Reading a nanobody interface with HxsD

The starting design is a nanobody modelled against HxsD, a His-Xaa-Ser system protein from Mucilaginibacter sp. OK283. Its CDR2 loop lies along an acidic helix, while CDR3 reaches between that helix and the neighbouring strands. All structures and outcomes here are computed, with no binding measured.

Target sequence: MNKEEKIYELSGIVLRYLTKKITENLRRLYMDVDFQENNIILTAYFETEPSCIELDLLDDIVTNSMVAIADFSVEARVKLFEDFRYDEKHDDLIFAFFDETEYDYDL

Starting nanobody: QVQLVETGGGLVQAGGSLRLSCAASGSISDIYAMGWFRQAPGKEREFVATILWKTGRTYYADSVKGRFTISRDNGKNMVYLQMHSLKPEDTAIYYCAAGEYLSPLTERNAAYWGQGTQVTVSS

Structure prediction before any mutation:
């Protein structure tokens, strides 16, 4: 399985654990895979500083994904969406709240 | 930058107890995990415990589970490691560590380290 296929497989596993873990404050969730260290970083962008409950929900995604992905460690990084740059490179976008400013009406 | 200072190490008899303290100072708003590692002579540094700084969730190495308790003092930027039922194999330099990820600490993801405090458990 090449790296791209593995990233797709891992994304699909993480996605399963978003159920009941998303609030309106979560704007984006990215995944990045370090194949040398077998480590997955989930980067969560929140509109405002996440509450304790929101941090617990994110940790649930991390913990449940780590159990399901036996060969990889899983970590989360918390950021504010005001710091997000649209030219950032990530292996996959797991979740994004709809953003009309990005919508292509001419497609 | 974050500075971490450990205190509370010392000599104790087997079966005894110690409490280690770690004071954090500096730009701590980006810290999501704090915890402890230890290094015995001639061995690699190993994970002991993590507390997720903002939620209070805790994680322990199997070798210390049930004997050690990590905790945080709300409002003081302090993390503690309460050690009970100490064994000679717990003898090590204990390091406080802090990380910017919402996850248990690892050698890789810990961004800040203290200088260490010696714990010696005599038989």
């Amino acid at each position: 399985m090449n790296k791209e296929e593995k990233i797709y497989e891992l994304s699909g596993i993480v996605l399963r654990y978003l159920t009941k873990k998303i609030t309106e404050n979560l704007r984006r969730l990215y995944m990045d895979v370090d194949f040398q260290e077998n480590n997955i970083i989930l980067t969560a962008y929140f509109e405002t500083e996440p509450s304790c409950i929101e941090l617990d929900l994110l940790d649930d995604i991390v913990t449940n994904s780590m159990v399901a992905i036996a060969d990889f460690s899983v970590e989360a990084r918390v950021k504010l969406f005001e710091d997000f740059r649209y030219d950032e490179k990530h292996d996959d976008l797991i979740f994004a709240f709809f953003d009309e400013t990005e919508y292509d009406y001419d497609l | 930058q974050v500075q971490l200072v450990e205190t509370g190490g010392g000599l104790v008899q087997a079966g005894g107890s110690l409490r280690l303290s770690c004071a954090a100072s500096g730009s701590i708003s980006d810290i999501y995990a704090m915890g402890w590692f230890r290094q015995a002579p001639g061995k690699e540094r190993e994970f002991v415990a993590t507390i997720l700084w903002k939620t209070g969730r805790t994680y322990y190495a199997d070798s210390v589970k049930g004997r050690f308790t990590i905790s945080r003092d709300n409002g003081k930027n302090m993390v503690y490691l309460q050690m009970h039922s100490l064994k000679p194999e717990d003898t090590a330099i204990y390091y406080c560590a802090a990380g910017e990820y919402l996850s248990p600490l690892t050698e890789r993801n810990a961004a800040y380290w203290g200088q260490g405090t010696q714990v010696t458990v005599s038989s």

Numbering is sequential along each chain, without an antibody scheme. Each step alters the reference, meaning the best design so far.

Q: The binder's Ser103, in CDR3, rests against target Glu75. Would predicted binding be better or worse with tryptophan in its place?

A: Worse, apparently. The model cannot place this variant confidently, perhaps because the large ring lacks room.

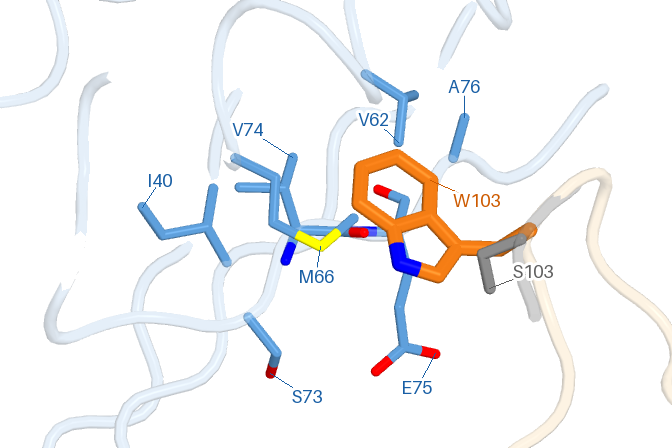
Tryptophan in place of Ser103, overlaid on the reference pose near target Val62, Met66 and Glu75 (old side chain gray, new orange, target blue). Throughout, dashed lines are the polar contacts of just the one model drawn; the description keeps to bonds found in a majority of the models.

Q: The binder's Pro104, in CDR3, has no steady target contact. Does modelled binding get worse or better with methionine there?

A: Better, most likely, and this becomes the reference. Methionine makes no steady contact either, and binder Asn109 stops leaning on target Glu75. The contacts do not explain the gain.

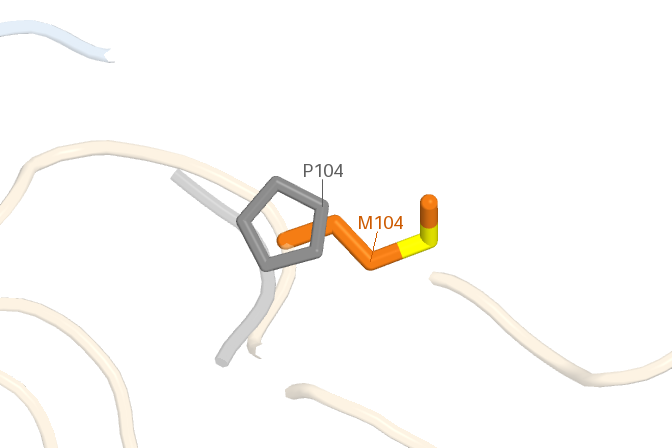
Methionine in place of Pro104, with no target residue close enough to draw.

Q: The binder's Thr55, in CDR2, nestles against target Cys52, Leu55 and Asp56. Does tyrosine in its place retain, exceed or fall short of the reference's predicted binding?

A: It falls far short. No reliable pose emerges, suggesting that the ring is too bulky for this spot on the helix.

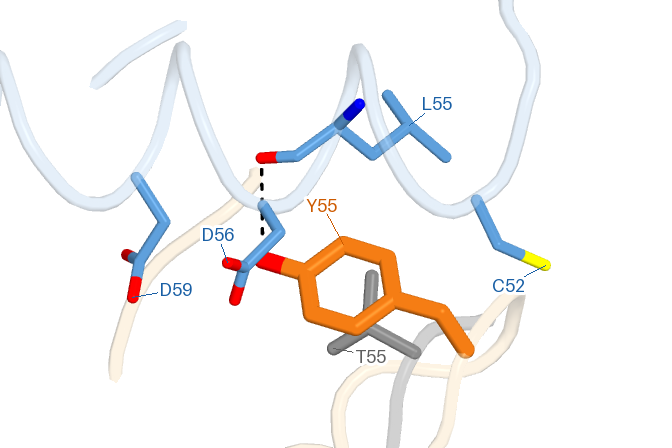
Tyrosine in place of Thr55, beside target Cys52, Leu55 and Asp56.

Q: The binder's Ser29, in CDR1, has no lasting contact with the target. What is the computed outcome of aspartate in its place?

A: No meaningful shift, so serine stays. Aspartate also makes no steady contact, and its charge is probably too distant to matter.

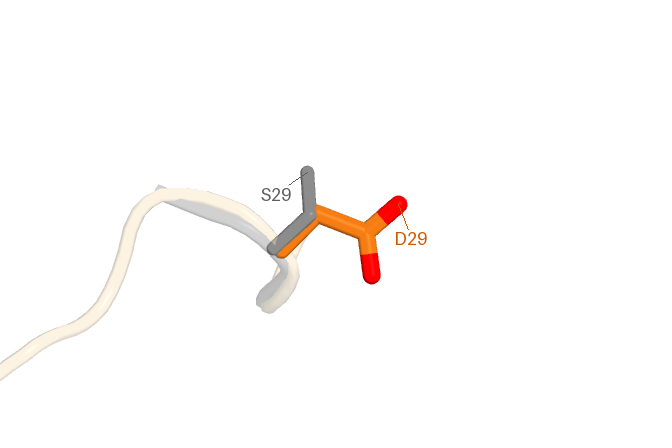
Aspartate in place of Ser29, with no target residue within drawing range.

Q: The binder's Arg57, in CDR2, forms salt bridges with target Asp56, Asp59 and Asp60, and hydrogen-bonds to the Asp56 backbone. Does tyrosine here help or hurt predicted binding?

A: It hurts badly, leaving the pose uncertain. A neutral ring presumably cannot replace a positive charge amid clustered aspartates.

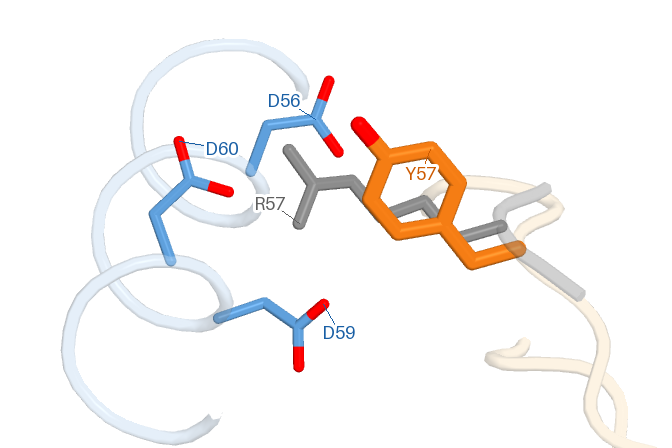
Tyrosine in place of Arg57, facing target Asp56, Asp59 and Asp60.

Q: What is the expected binding outcome of arginine in place of the binder's Ser103, which touches target Glu75?

A: Probably greatly diminished binding, with no dependable pose. Although arginine could pair with glutamate, this result and tryptophan's suggest that space matters more than charge.

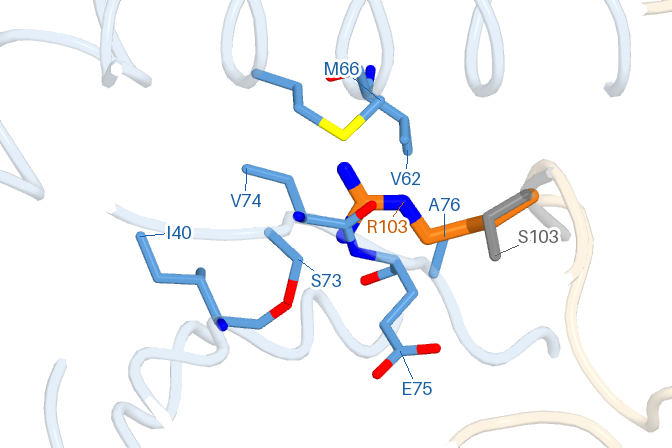
Arginine in place of Ser103, overlaid on the reference pose near target Val62, Met66 and Glu75.

Q: The binder's Tyr101, in CDR3, lies across target Ile41, Glu75, Ala76 and Arg77. Would modelled binding be better or worse with leucine in its place?

A: Better, and leucine is carried forward. It touches Glu75 and Arg77, while binder Asn109 leans on Glu75 again. The smaller side chain may let the loop settle more comfortably against the strand.

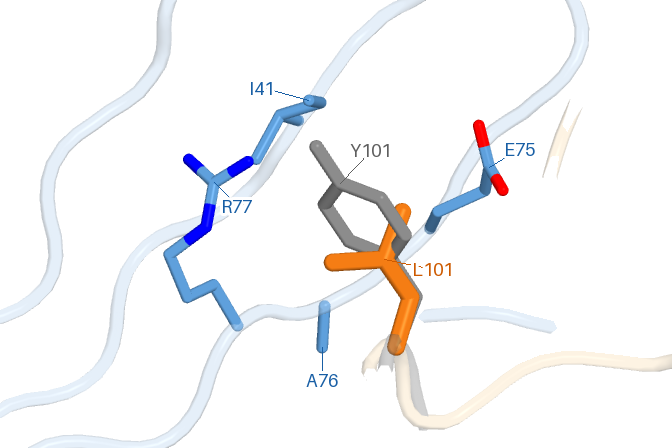
Leucine in place of Tyr101, with target Ile41, Glu75, Ala76 and Arg77.

Q: Does predicted binding get worse or better with glycine in place of the binder's Ser103, which sits against target Glu75?

A: Better, most likely, giving a new reference. Glycine only grazes target Asp59. Binder Thr55 gains a hydrogen bond to target Asp56, while binder Arg57 loses some packing against Asp59. Tight space would explain all the substitutions here, though glycine's flexibility may also help.

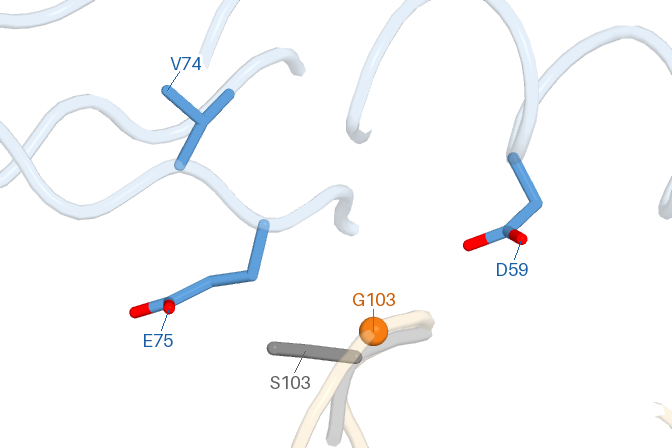
Glycine in place of Ser103, near target Asp59, Val74 and Glu75.

Q: The binder's Leu52, in CDR2, presses against target Asp59. Does lysine in its place retain, exceed or fall short of the reference's computed binding?

A: It falls far short. Lysine forms a salt bridge with Asp59, but binder Thr55, Arg57 and Tyr59 each lose a hydrogen bond to the helix. The new pairing seems to unsettle its neighbours.

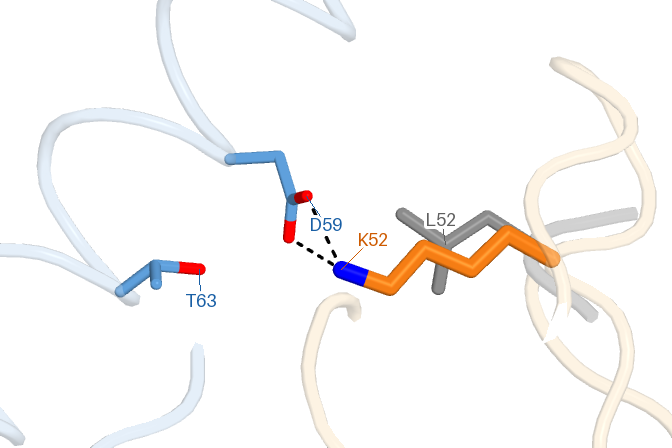
Lysine in place of Leu52, with target Asp59 and Thr63.

Q: The binder's Tyr32, in CDR1, covers target Leu55 and Val78. What is the predicted outcome of aspartate in its place?

A: A large reduction, with no settled pose. Aspartate probably leaves this hydrophobic patch uncovered and brings negative charge to an already acidic target.

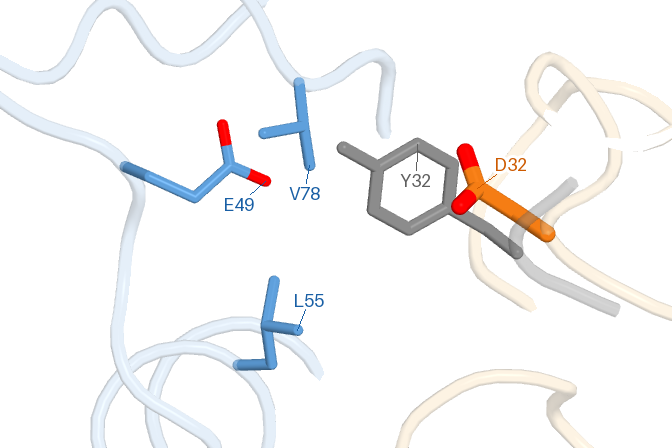
Aspartate in place of Tyr32, near target Glu49, Leu55 and Val78.

Q: The binder's Thr55 touches target Cys52, Leu55 and Asp56, and now hydrogen-bonds to Asp56. Does serine in its place help or hurt modelled binding?

A: Neither, so threonine stays. Serine keeps the hydrogen bond and loses the packing. Given tyrosine's result, a small side chain with a hydroxyl appears sufficient.

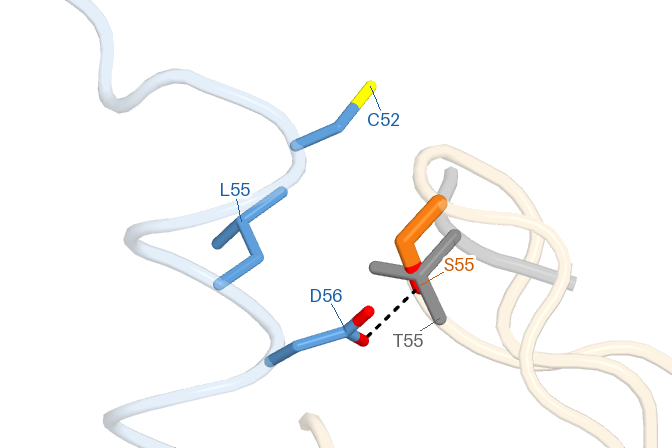
Serine in place of Thr55, beside target Cys52, Leu55 and Asp56.

Q: What is the expected binding outcome of isoleucine in place of the binder's Leu52, which meets target Asp59?

A: Probably diminished binding. Isoleucine only brushes Asp59, and binder Arg57 shifts its packing from target Asp56 to Asp59. Binder Thr55 loses its hydrogen bond, and binder Leu102 loses touch with target Leu55. Branching nearer the backbone may spoil the fit.

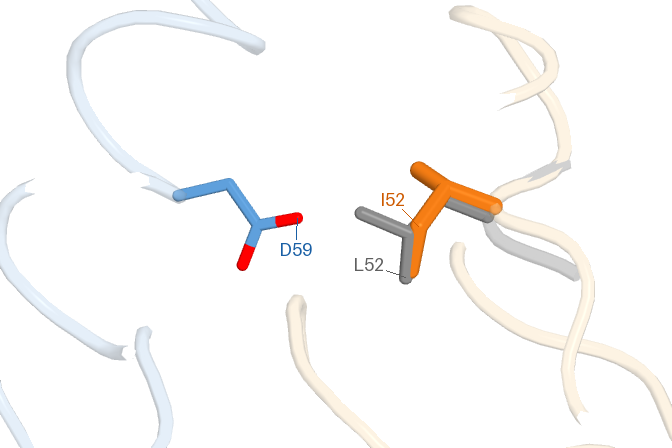
Isoleucine in place of Leu52, next to target Asp59.

Q: The binder's Leu102, in CDR3, tucks among target Leu55, Leu58, Asp59 and Ala76, sharing a backbone hydrogen bond with Ala76. Would predicted binding be better or worse with asparagine there?

A: Much worse, apparently, and the model finds no convincing placement. A polar amide likely suits this largely hydrophobic pocket poorly.

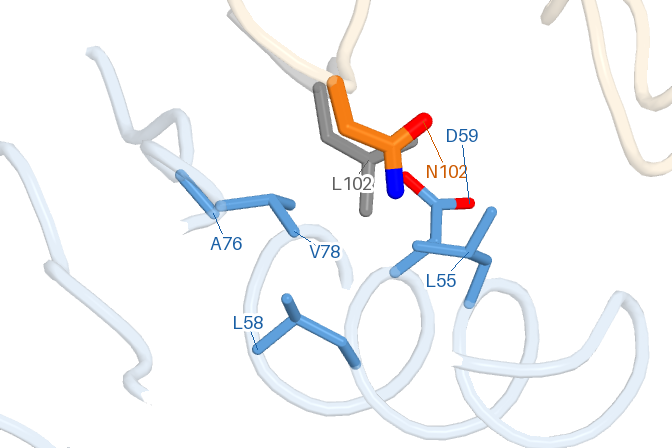
Asparagine in place of Leu102, overlaid on the reference pose among target Leu55, Leu58, Asp59 and Ala76.

Q: Does computed binding get worse or better with tyrosine in place of the binder's Leu52, which abuts target Asp59?

A: Worse, most likely. Tyrosine hydrogen-bonds to Asp59, and binder Arg57 gains packing there. However, binder Thr55 loses its hydrogen bond and binder Leu102 leaves target Leu55, so the ring may displace its neighbours.

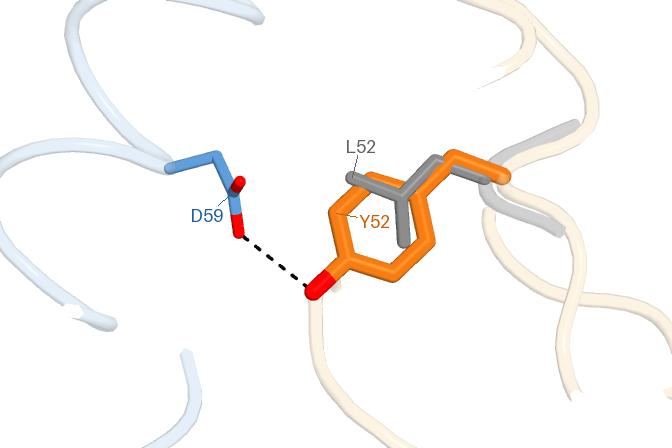
Tyrosine in place of Leu52, next to target Asp59.

Q: The binder's Tyr59, in CDR2, hydrogen-bonds to target Asp59, and its Asn109, in CDR3, to target Glu75. With lysine in place of Tyr59 and glycine in place of Asn109, does the variant retain, exceed or fall short of the reference's predicted binding?

A: It exceeds it, and both substitutions are kept. Lysine forms a salt bridge with Asp59 and a hydrogen bond to target Thr63, while glycine scarcely reaches Glu75. Positive charge plausibly suits the acidic helix, but neither substitution is tested alone, so the credit cannot be assigned.

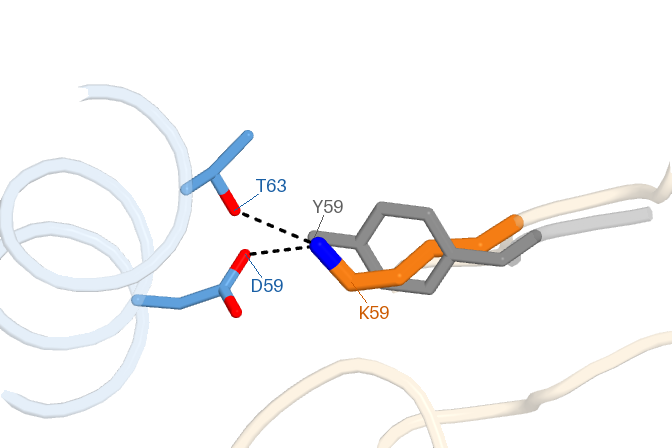
Lysine in place of Tyr59, with target Asp59 and Thr63.

Q: What is the modelled outcome of phenylalanine in place of the binder's Leu52, which lies against target Asp59?

A: A large reduction. Phenylalanine still touches Asp59, and the contacts offer no explanation. Together, the substitutions here suggest that leucine's particular shape matters.

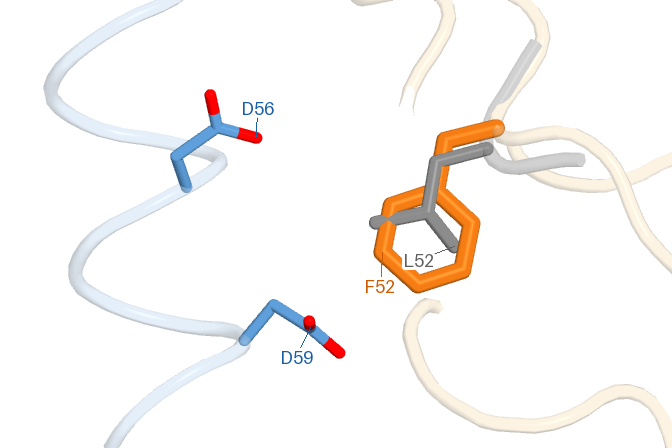
Phenylalanine in place of Leu52, near target Asp56 and Asp59.

Q: The binder's Leu102 occupies the pocket formed by target Leu55, Leu58, Asp59 and Ala76. Does phenylalanine in its place help or hurt predicted binding?

A: It hurts badly. The ring keeps those contacts and the backbone hydrogen bond, and adds target Val78. Binder Leu105 reaches target Met66, and binder Arg108 pairs with target Asp34. These additions do not explain the loss, though the pocket may demand leucine's size as well as its hydrophobicity.

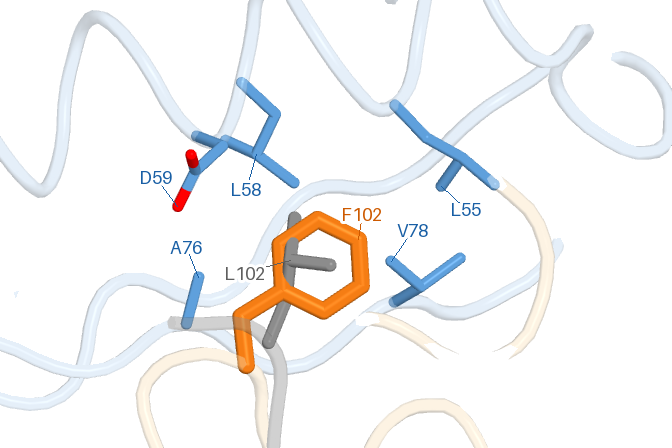
Phenylalanine in place of Leu102, among target Leu55, Leu58, Asp59, Ala76 and Val78.

The best design overall carries Lys59, Leu101, Gly103, Met104 and Gly109. It is predicted to bind far better than the start, with a confidently modelled interface.

Final nanobody: QVQLVETGGGLVQAGGSLRLSCAASGSISDIYAMGWFRQAPGKEREFVATILWKTGRTKYADSVKGRFTISRDNGKNMVYLQMHSLKPEDTAIYYCAAGELLGMLTERGAAYWGQGTQVTVSS

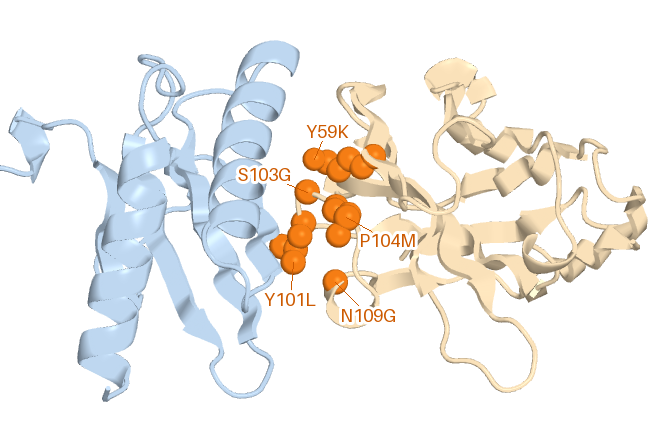
The final complex, with the target pale blue, the binder pale orange and the changed side chains as orange spheres.

Against this target, the predictions favor positive charge along the acidic helix: binder Arg57 facing target Asp56, Asp59 and Asp60, and possibly binder Lys59 beside it. They favor hydrophobic cover from binder Tyr32 over target Leu55 and Val78, and from binder Leu102 between helix and strand. Binder Lys54 and Arg108 pair with target Glu49 and Glu75 respectively, though neither is tested by substitution.

Elsewhere on the binder, the predictions favor leucine at 52 and 101, threonine or serine at 55, glycine at 103 and, for unclear reasons, methionine at 104. They weigh against bulk at 55 and 103, aspartate at 32, losing the charge at 57, and every replacement tried for leucine at 52 or 102, even those that add contacts.